Q: The target is a putative glutaredoxin from Candidatus Dojkabacteria: MNVRDDITKITMYSTSWCGDCVRARMFFDRFKIDYIEVDIEEQPDAEMVMRQLSGGRRSVPTIHIEYKDNAPADLLIEPDFNELAKTFLL

The starting binder is a nanobody: QVQLVESGGGLVQAGDSLRLSCAASGRTFSGLNMGWFRQAPGKERERVASILAINGVADYADSVKGRFTISRDNAKRTLYLQMNTLKPEDTAVYYCAARLRGRRAYWGQGTQVTVSS

In silico complex, binder last:
Amino acid sequence: MNVRDDITKITMYSTSWCGDCVRARMFFDRFKIDYIEVDIEEQPDAEMVMRQLSGGRRSVPTIHIEYKDNAPADLLIEPDFNELAKTFLL
Amino acid sequence: QVQLVESGGGLVQAGDSLRLSCAASGRTFSGLNMGWFRQAPGKERERVASILAINGVADYADSVKGRFTISRDNAKRTLYLQMNTLKPEDTAVYYCAARLRGRRAYWGQGTQVTVSS
Repeated sequence: MNVRDDITKITMYSTSWCGDCVRARMFFDRFKIDYIEVDIEEQPDAEMVMRQLSGGRRSVPTIHIEYKDNAPADLLIEPDFNELAKTFLL
Repeated sequence: QVQLVESGGGLVQAGDSLRLSCAASGRTFSGLNMGWFRQAPGKERERVASILAINGVADYADSVKGRFTISRDNAKRTLYLQMNTLKPEDTAVYYCAARLRGRRAYWGQGTQVTVSS
């Protein structure tokens, strides 16, 4: 499986103890996908930014994906492996 | 496949309102992340407004906040952009775009909006 080549930025809002966050980290590491992790308990205002993206929900991980050419972004909320694979793999 | 057809562009005067429509064909509409984008001559295409499939949350470029409203009608399979208080700097070709999560984006052919002073 090949990683898609049209992503410009991945931001994962997470906590250090979140099991679903661990799954996402393992997925990104396995497929060598670069991402920015933002711990919502450690960074000022990070939870507020995440909740603005999610429409008010406090859910981790929340993963925001930006694409080339300003194409419409994706937002994943608590994705499982299938959702991660469908999103990032060709 | 998703096909997108924009309509509603035209020539208007500053201060006028205009409503753009984007009709989407294909089986999946409610799952599409969608948006309106515009490109003025000599400039790069910029995001105007977007709406997420997962939660319906809209986001706007700073230059259009308070003037433009994105909305969608799942039953009519149509995305809208209500543009109020139009300015000459809003002159551009406006594109509808859609992405089913994890897929490539689909783009419409664009509709010209021209705002005269």

With residues numbered sequentially along each chain, not by an antibody scheme, where is the site?

A: It spans the target's strand from Asp74 to Ile77, the preceding loop around Pro72, and neighbours including Arg4, Leu53, Tyr67, Glu83 and Thr87. The starting nanobody has no reliable placement on the target. All structures and effects on binding here are computed predictions, not measurements.

Q: The first step changes leucine 52 to tyrosine in the binder's CDR2 loop and arginine 104 to tyrosine in CDR3. Is that expected to enhance or reduce affinity?

A: It is expected to reduce it. Neither version settles into a credible pose, so contacts cannot say why. The starting design remains the parent, the best so far, on which the next edits are made.

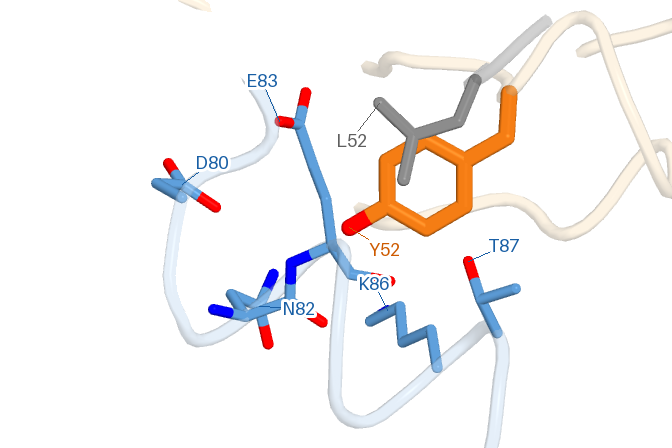
Leucine 52 to tyrosine near target Glu83 and Lys86, with the old binder laid onto the new pose, the old side chain gray, the new one orange and target residues blue. These views use one predicted model apiece and draw its polar contacts as dashes; the description keeps to bonds found in a majority of the models.

Q: With valine 57 to leucine in CDR2, plus arginine 101 to methionine and glycine 102 to tyrosine in CDR3, does the binder gain or lose affinity?

A: It loses predicted affinity, and the parent stays. The edits add hydrophobic bulk and remove a charge, but the placement is too uncertain to explain the loss.

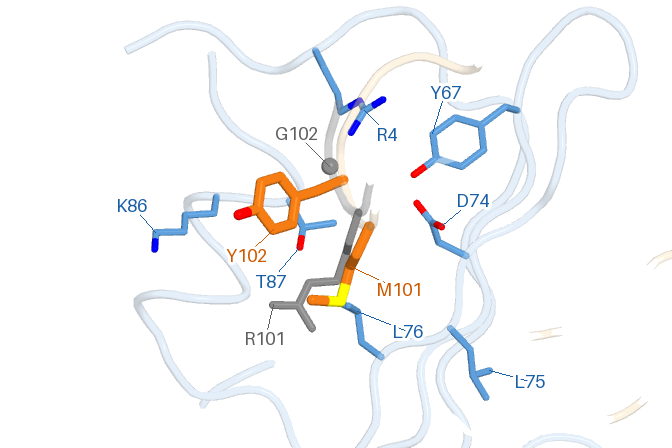
Glycine 102 to tyrosine and arginine 101 to methionine, with target Asp74, Leu76 and Thr87.

Q: Do arginine 99 to serine and glycine 102 to arginine weaken the interaction?

A: Yes, in the prediction they do. Moving a positive charge along CDR3 still yields no dependable pose to interpret, and neither edit is kept.

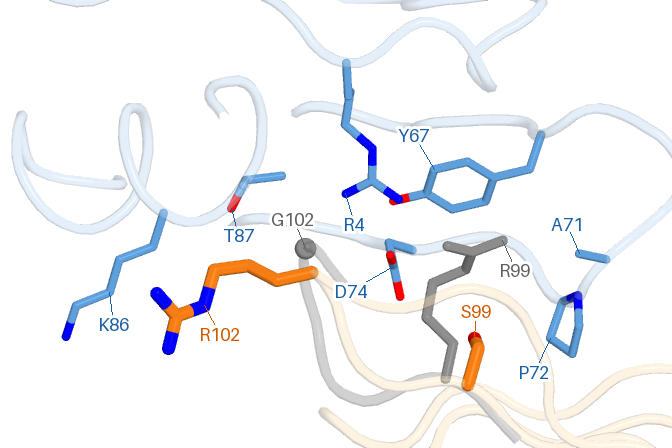
Glycine 102 to arginine and arginine 99 to serine, with target Arg4, Tyr67 and Asp74.

Q: How would you class isoleucine 54 to methionine in CDR2 with arginine 104 to glutamine: stronger binder, weaker binder or no change?

A: No real change is predicted, so the parent stays. A pose does emerge, in which the flexible Met54 lies against the target's hydrophobic Leu75 and Ile77, while binder Gln104 makes no lasting contact.

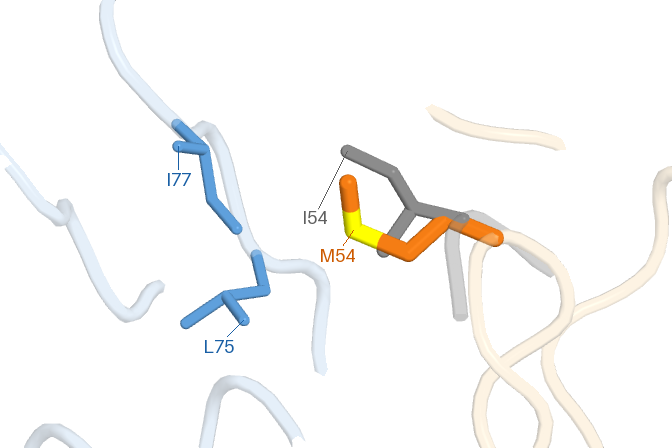
Isoleucine 54 to methionine, with target Leu75 and Ile77.

Q: True or false: asparagine 33 to arginine in CDR1, with arginine 99 to asparagine and arginine 101 to lysine in CDR3, changes binding very little.

A: False; predicted binding deteriorates, and none of the three is kept. The edits put a long, positive side chain in CDR1 and take two arginines out of CDR3, but neither parent nor variant is placed firmly enough for contacts to explain the loss.

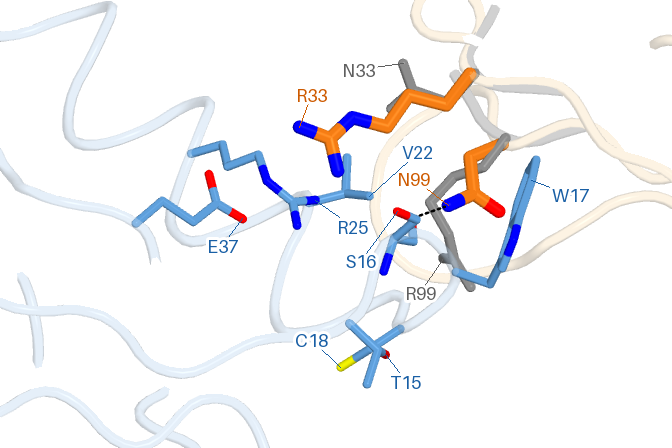
Arginine 99 to asparagine and asparagine 33 to arginine, with the old binder laid onto the new pose and target Trp17, Cys18, Arg25 and Glu37 drawn.

Q: With leucine 52 to phenylalanine and isoleucine 54 to serine, does the nanobody bind more tightly or more loosely?

A: More tightly, as modelled, and this becomes the parent. Where the old parent has no settled pose, Phe52 now rests against target Ala73, Asp74 and Leu75, and binder Ser54 grazes target Leu75 and Ile77. A flat ring with a small neighbour may fit this strand well, though the two edits cannot be credited separately.

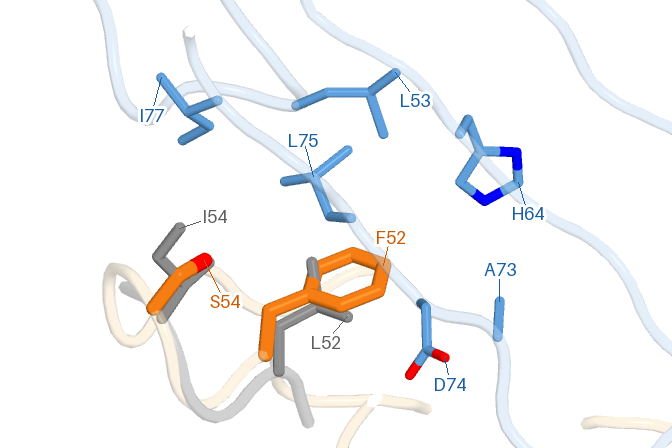
Leucine 52 to phenylalanine and isoleucine 54 to serine, with target Ala73, Asp74, Leu75 and Ile77.

Q: Should we expect asparagine 55 to threonine in CDR2 and alanine 97 to glycine in CDR3 to raise or lower affinity?

A: They are expected to raise it, and both edits carry forward. Thr55 keeps the asparagine's hydrogen bond to the backbone of target Leu53 and adds packing against target Ser54 and Ile77, plausibly through its methyl group. Gly97 eases away from target Pro72, and binder Arg99 gains contact with target Asp74. Either edit could be responsible.

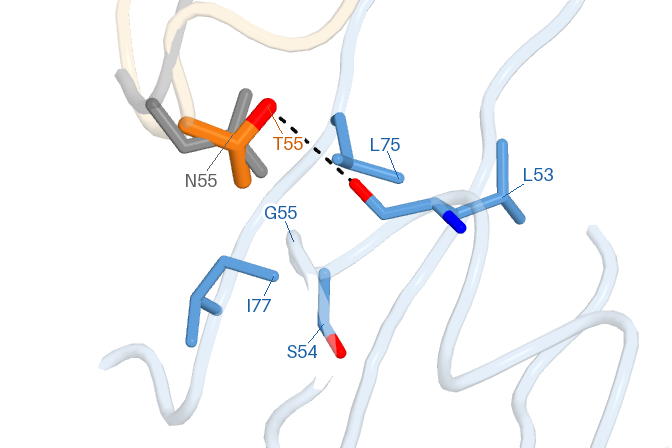
Asparagine 55 to threonine, with target Leu53, Ser54 and Ile77.

Q: With serine 54 to tyrosine and arginine 99 to serine, is affinity gained or lost?

A: Much of the predicted affinity is lost, so the parent stands. In the parent, Ser54 only brushes the strand, while Arg99 lies against target Tyr67 and Asp74 and hydrogen-bonds to the Pro72 backbone. The variant has no reliable pose, perhaps through crowding at 54, lost reach at 99, or both.

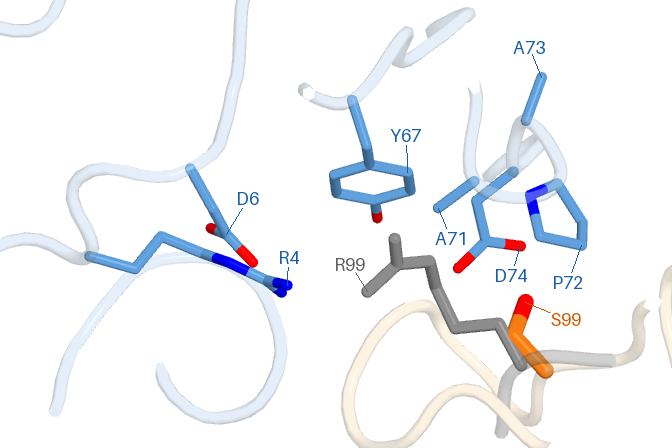
Arginine 99 to serine, with target Tyr67, Pro72 and Asp74.

Q: If serine 54 to tyrosine comes with arginine 99 to methionine instead, does the interaction weaken?

A: Yes, the modelled interaction weakens greatly, no clear pose remains, and the edits are dropped. Methionine offers length without a positive charge beside target Arg4, yet does not rescue the pairing. That casts suspicion on the shared tyrosine without isolating it.

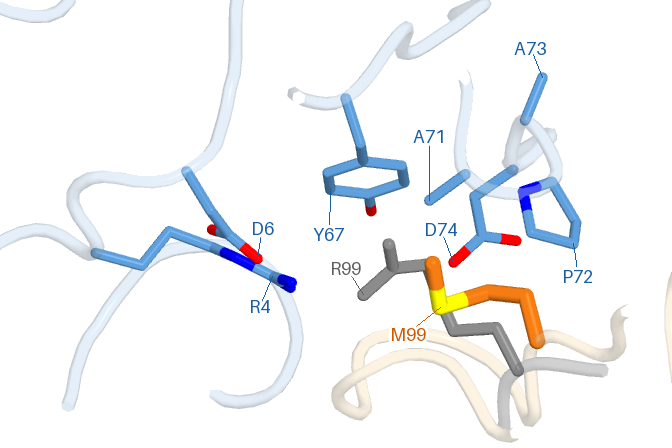
Arginine 99 to methionine, with target Arg4, Tyr67 and Pro72.

Q: Stronger, weaker or unchanged: where does arginine 99 to glutamine with leucine 100 to glutamate, both in CDR3, fall?

A: Stronger by prediction, giving a new parent. Gln99 sits against target Tyr67 and Pro72 without placing a like charge by target Arg4. Glu100 lightly touches that arginine, whereas Leu100 has no steady partner. Relief of repulsion is a reasonable inference for the pair.

Contacts also shift elsewhere. Binder Ser54 gains a hydrogen bond to the backbone of target Leu75, Thr55 loses its bond to target Leu53, and Asn33 trades a bond to target Ala73 for packing.

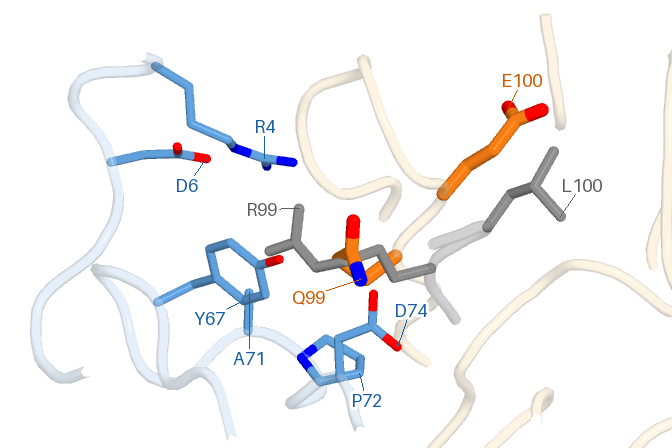
Arginine 99 to glutamine and leucine 100 to glutamate, with target Arg4, Tyr67 and Pro72.

Q: Is it true that serine 54 to tyrosine, with alanine 98 to glycine in CDR3, hardly changes binding?

A: No; computed binding deteriorates badly, and the pair is not kept. The parent's Ser54 bonds to the backbone of target Leu75 and its Ala98 skims target Pro72, but the variant cannot be placed with confidence. Tyrosine may be too large for the serine's spot, although glycine could also loosen CDR3.

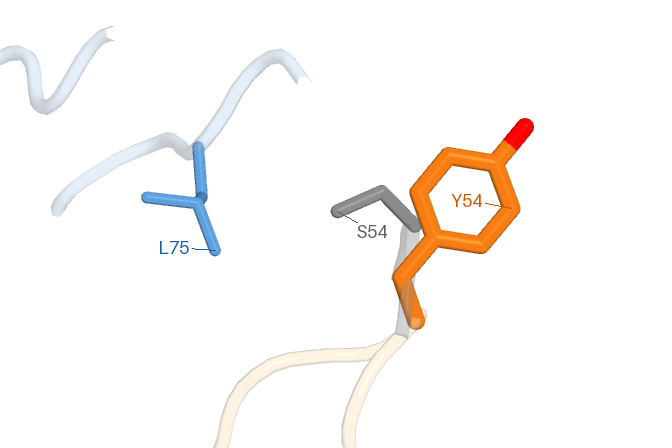
Serine 54 to tyrosine, with target Leu75.

Q: The next step combines asparagine 33 to serine in CDR1, alanine 53 to serine in CDR2 and glycine 97 to alanine. Is binding tighter or looser than the parent's?

A: Looser, as modelled, and the parent stays. Ser33 keeps a hydrogen bond to target Asp74 but loses the asparagine's packing there and on Ala73. Ser53 just reaches target Asp74, while Ala97 presses on target Pro72 and Gln99 gains a bond to that proline's backbone. These contacts alone do not identify the cause.

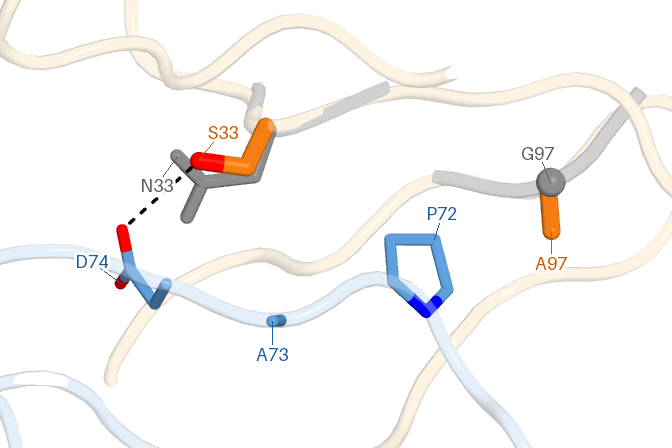
Asparagine 33 to serine and glycine 97 to alanine, with target Pro72, Ala73 and Asp74.

Q: On their own, are asparagine 33 to serine and alanine 53 to serine expected to enhance or reduce affinity?

A: Neither; the variant is predicted to bind about as well, so the parent is retained. The serines make the same contacts as in the previous step, and Gln99 again gains its bond. The comparison points to Ala97 as that step's liability, suggesting that target Pro72 is better accommodated without the extra methyl group.

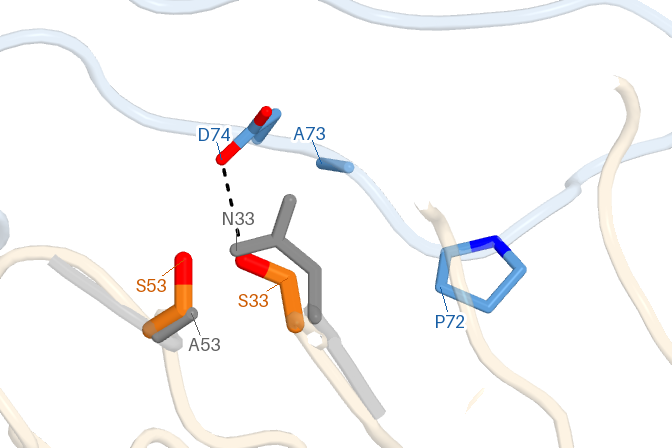
Asparagine 33 to serine and alanine 53 to serine, with target Pro72, Ala73 and Asp74.

Q: Does the binder gain or lose affinity with alanine 53 to serine, threonine 55 to serine and arginine 101 to lysine?

A: It loses predicted affinity sharply, and none of the edits is kept. The parent's Arg101 forms salt bridges with target Asp74 and Glu83, bonds to the Leu75 backbone and lies along Leu76, Lys86 and Thr87. Binder Thr55 contacts target Arg57 and Ile77. The variant has no trustworthy pose. Lysine keeps the charge but lacks arginine's broad array of hydrogen-bond donors, a plausible cause, though losing threonine's methyl may matter too.

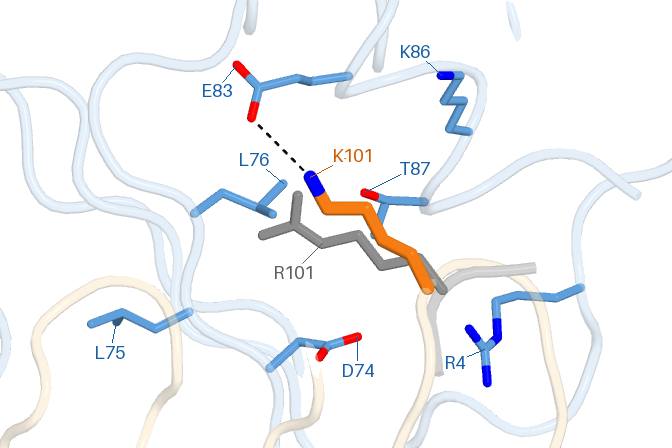
Arginine 101 to lysine, with target Asp74, Leu75 and Glu83.

Q: Do asparagine 33 to serine, alanine 53 to serine and, in CDR3, alanine 105 to serine weaken the interaction?

A: No, the predicted interaction tightens, and this variant becomes the parent. Since the first two edits together are neutral, Ser105 appears to make the difference, at least in their company. Ala105 grazes only target Ala71, while the serine also brushes Arg4, Asp6 and Tyr67, a polar patch that may suit a hydroxyl.

The backbones of binder Glu100 and Gly102 gain hydrogen bonds to target Arg4 and Thr87 respectively. Meanwhile, Arg103 loses its backbone bond to target Arg4, and Arg104 its salt bridge with target Asp5. The benefit may therefore come from reseating the loop.

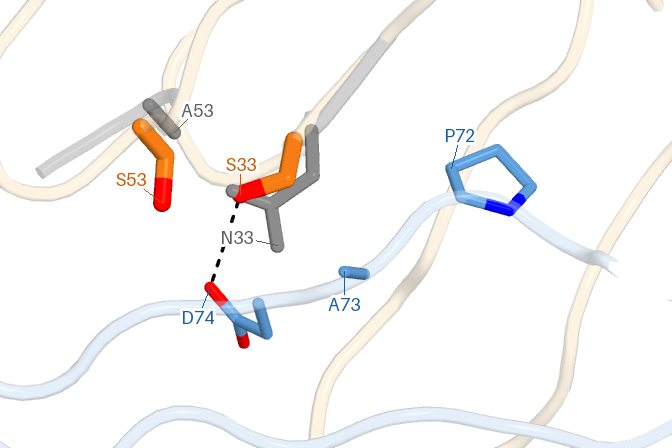
Asparagine 33 to serine and alanine 53 to serine, beside target Pro72, Ala73 and Asp74.

Q: Do serine 33 to asparagine, glycine 97 to alanine and glutamine 99 to arginine make a stronger binder, a weaker one or no change?

A: A far weaker one, by prediction, and the parent stays. Arg99 gains a salt bridge with target Asp6 but replaces glutamine's hydrogen bond to target Arg4 with a like charge. Ala97 again presses on target Pro72, Asn33 adds a bond to the backbone of target Ala73, and Arg101 loses its salt bridge with target Asp74. Repulsion and crowding may outweigh the new contacts, though no single edit is isolated.

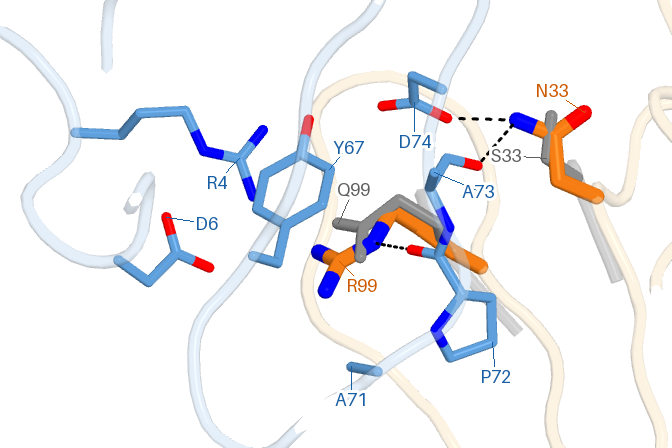
Glutamine 99 to arginine and serine 33 to asparagine, with target Arg4, Asp6, Ala73 and Asp74.

Q: True or false: arginine 103 to tyrosine with arginine 104 to aspartate, both in CDR3, makes little difference.

A: False; computed binding worsens, so both are dropped. The arginines only skim the target near Arg4. Tyr103 bonds to that residue through its backbone, and Asp104 finds no steady partner. Binder Glu100 and Gly102 lose their bonds to target Arg4 and Thr87, and Arg101 its packing on target Asp74, suggesting that these peripheral positions influence how the loop sits.

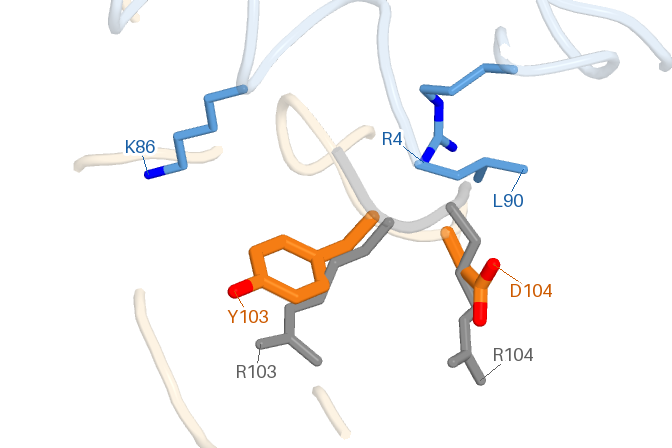
Arginine 103 to tyrosine and arginine 104 to aspartate, with target Arg4, Lys86 and Leu90.

Q: With serine 33 to asparagine and arginine 104 to tyrosine, does the binder hold the target more tightly or more loosely?

A: Far more loosely, as modelled, and the parent stays. Its Ser33 bonds to target Asp74 and its Arg104 lightly meets target Arg4, whereas the variant has no convincing pose. Earlier parents tolerate Asn33, which hints at the tyrosine, but the contacts do not explain so large a loss.

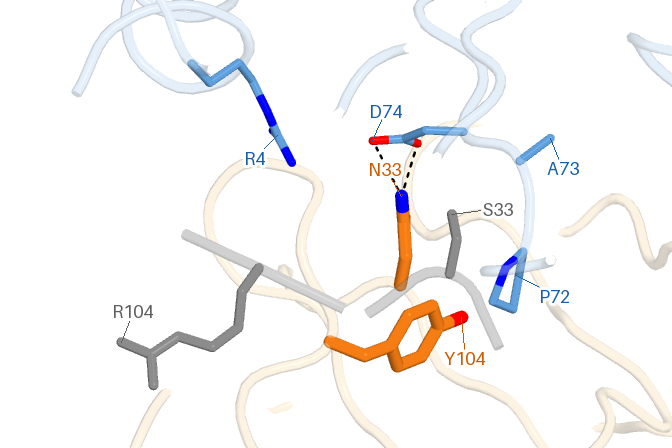
Serine 33 to asparagine and arginine 104 to tyrosine, with target Arg4, Ala73 and Asp74.

Q: Which design is best overall?

A: The current parent, whose retained edits give it Ser33, Phe52, Ser53, Ser54, Thr55, Gly97, Gln99, Glu100 and Ser105: QVQLVESGGGLVQAGDSLRLSCAASGRTFSGLSMGWFRQAPGKERERVASIFSSTGVADYADSVKGRFTISRDNAKRTLYLQMNTLKPEDTAVYYCGAQERGRRSYWGQGTQVTVSS

It is predicted to bind far better than the start, with moderate confidence in the interface.

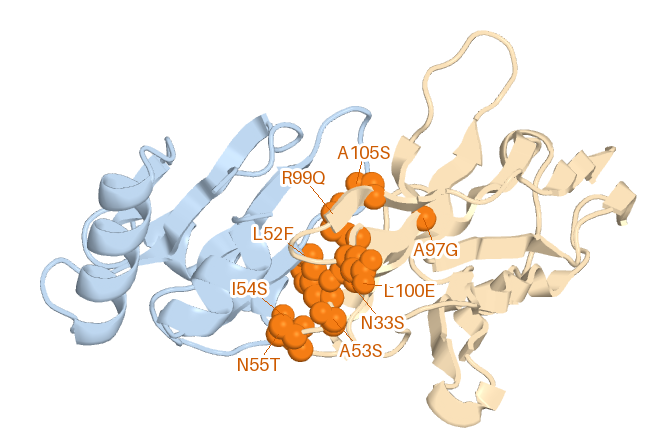
The whole final complex, with the target pale blue, the binder pale orange and side chains that differ from the start as orange spheres.

Q: What does this target want from a binder?

A: The predictions favor a grip on the target strand around Asp74 and Leu75. Arginine at binder position 101 bridges target Asp74 and Glu83, phenylalanine at 52 packs along the strand, and serines at 33 and 54 hydrogen-bond to it. Threonine at 55 adds packing against target Arg57 and Ile77.

Near target Arg4, they favor neutral, polar glutamine at 99, paired with glutamate at 100, and a small hydroxyl side chain at 105. Glycine at 97 appears to leave room for target Pro72, which rests against the binder's framework residues Phe37 and Trp107. Glycine at 102 bonds backbone to backbone with target Lys86 and Thr87.

They disfavor alanine at 97. With less certainty, because these edits always come with others, they also argue against tyrosine at 54 or 104, a positive charge at 99, and replacing Arg101, even with lysine.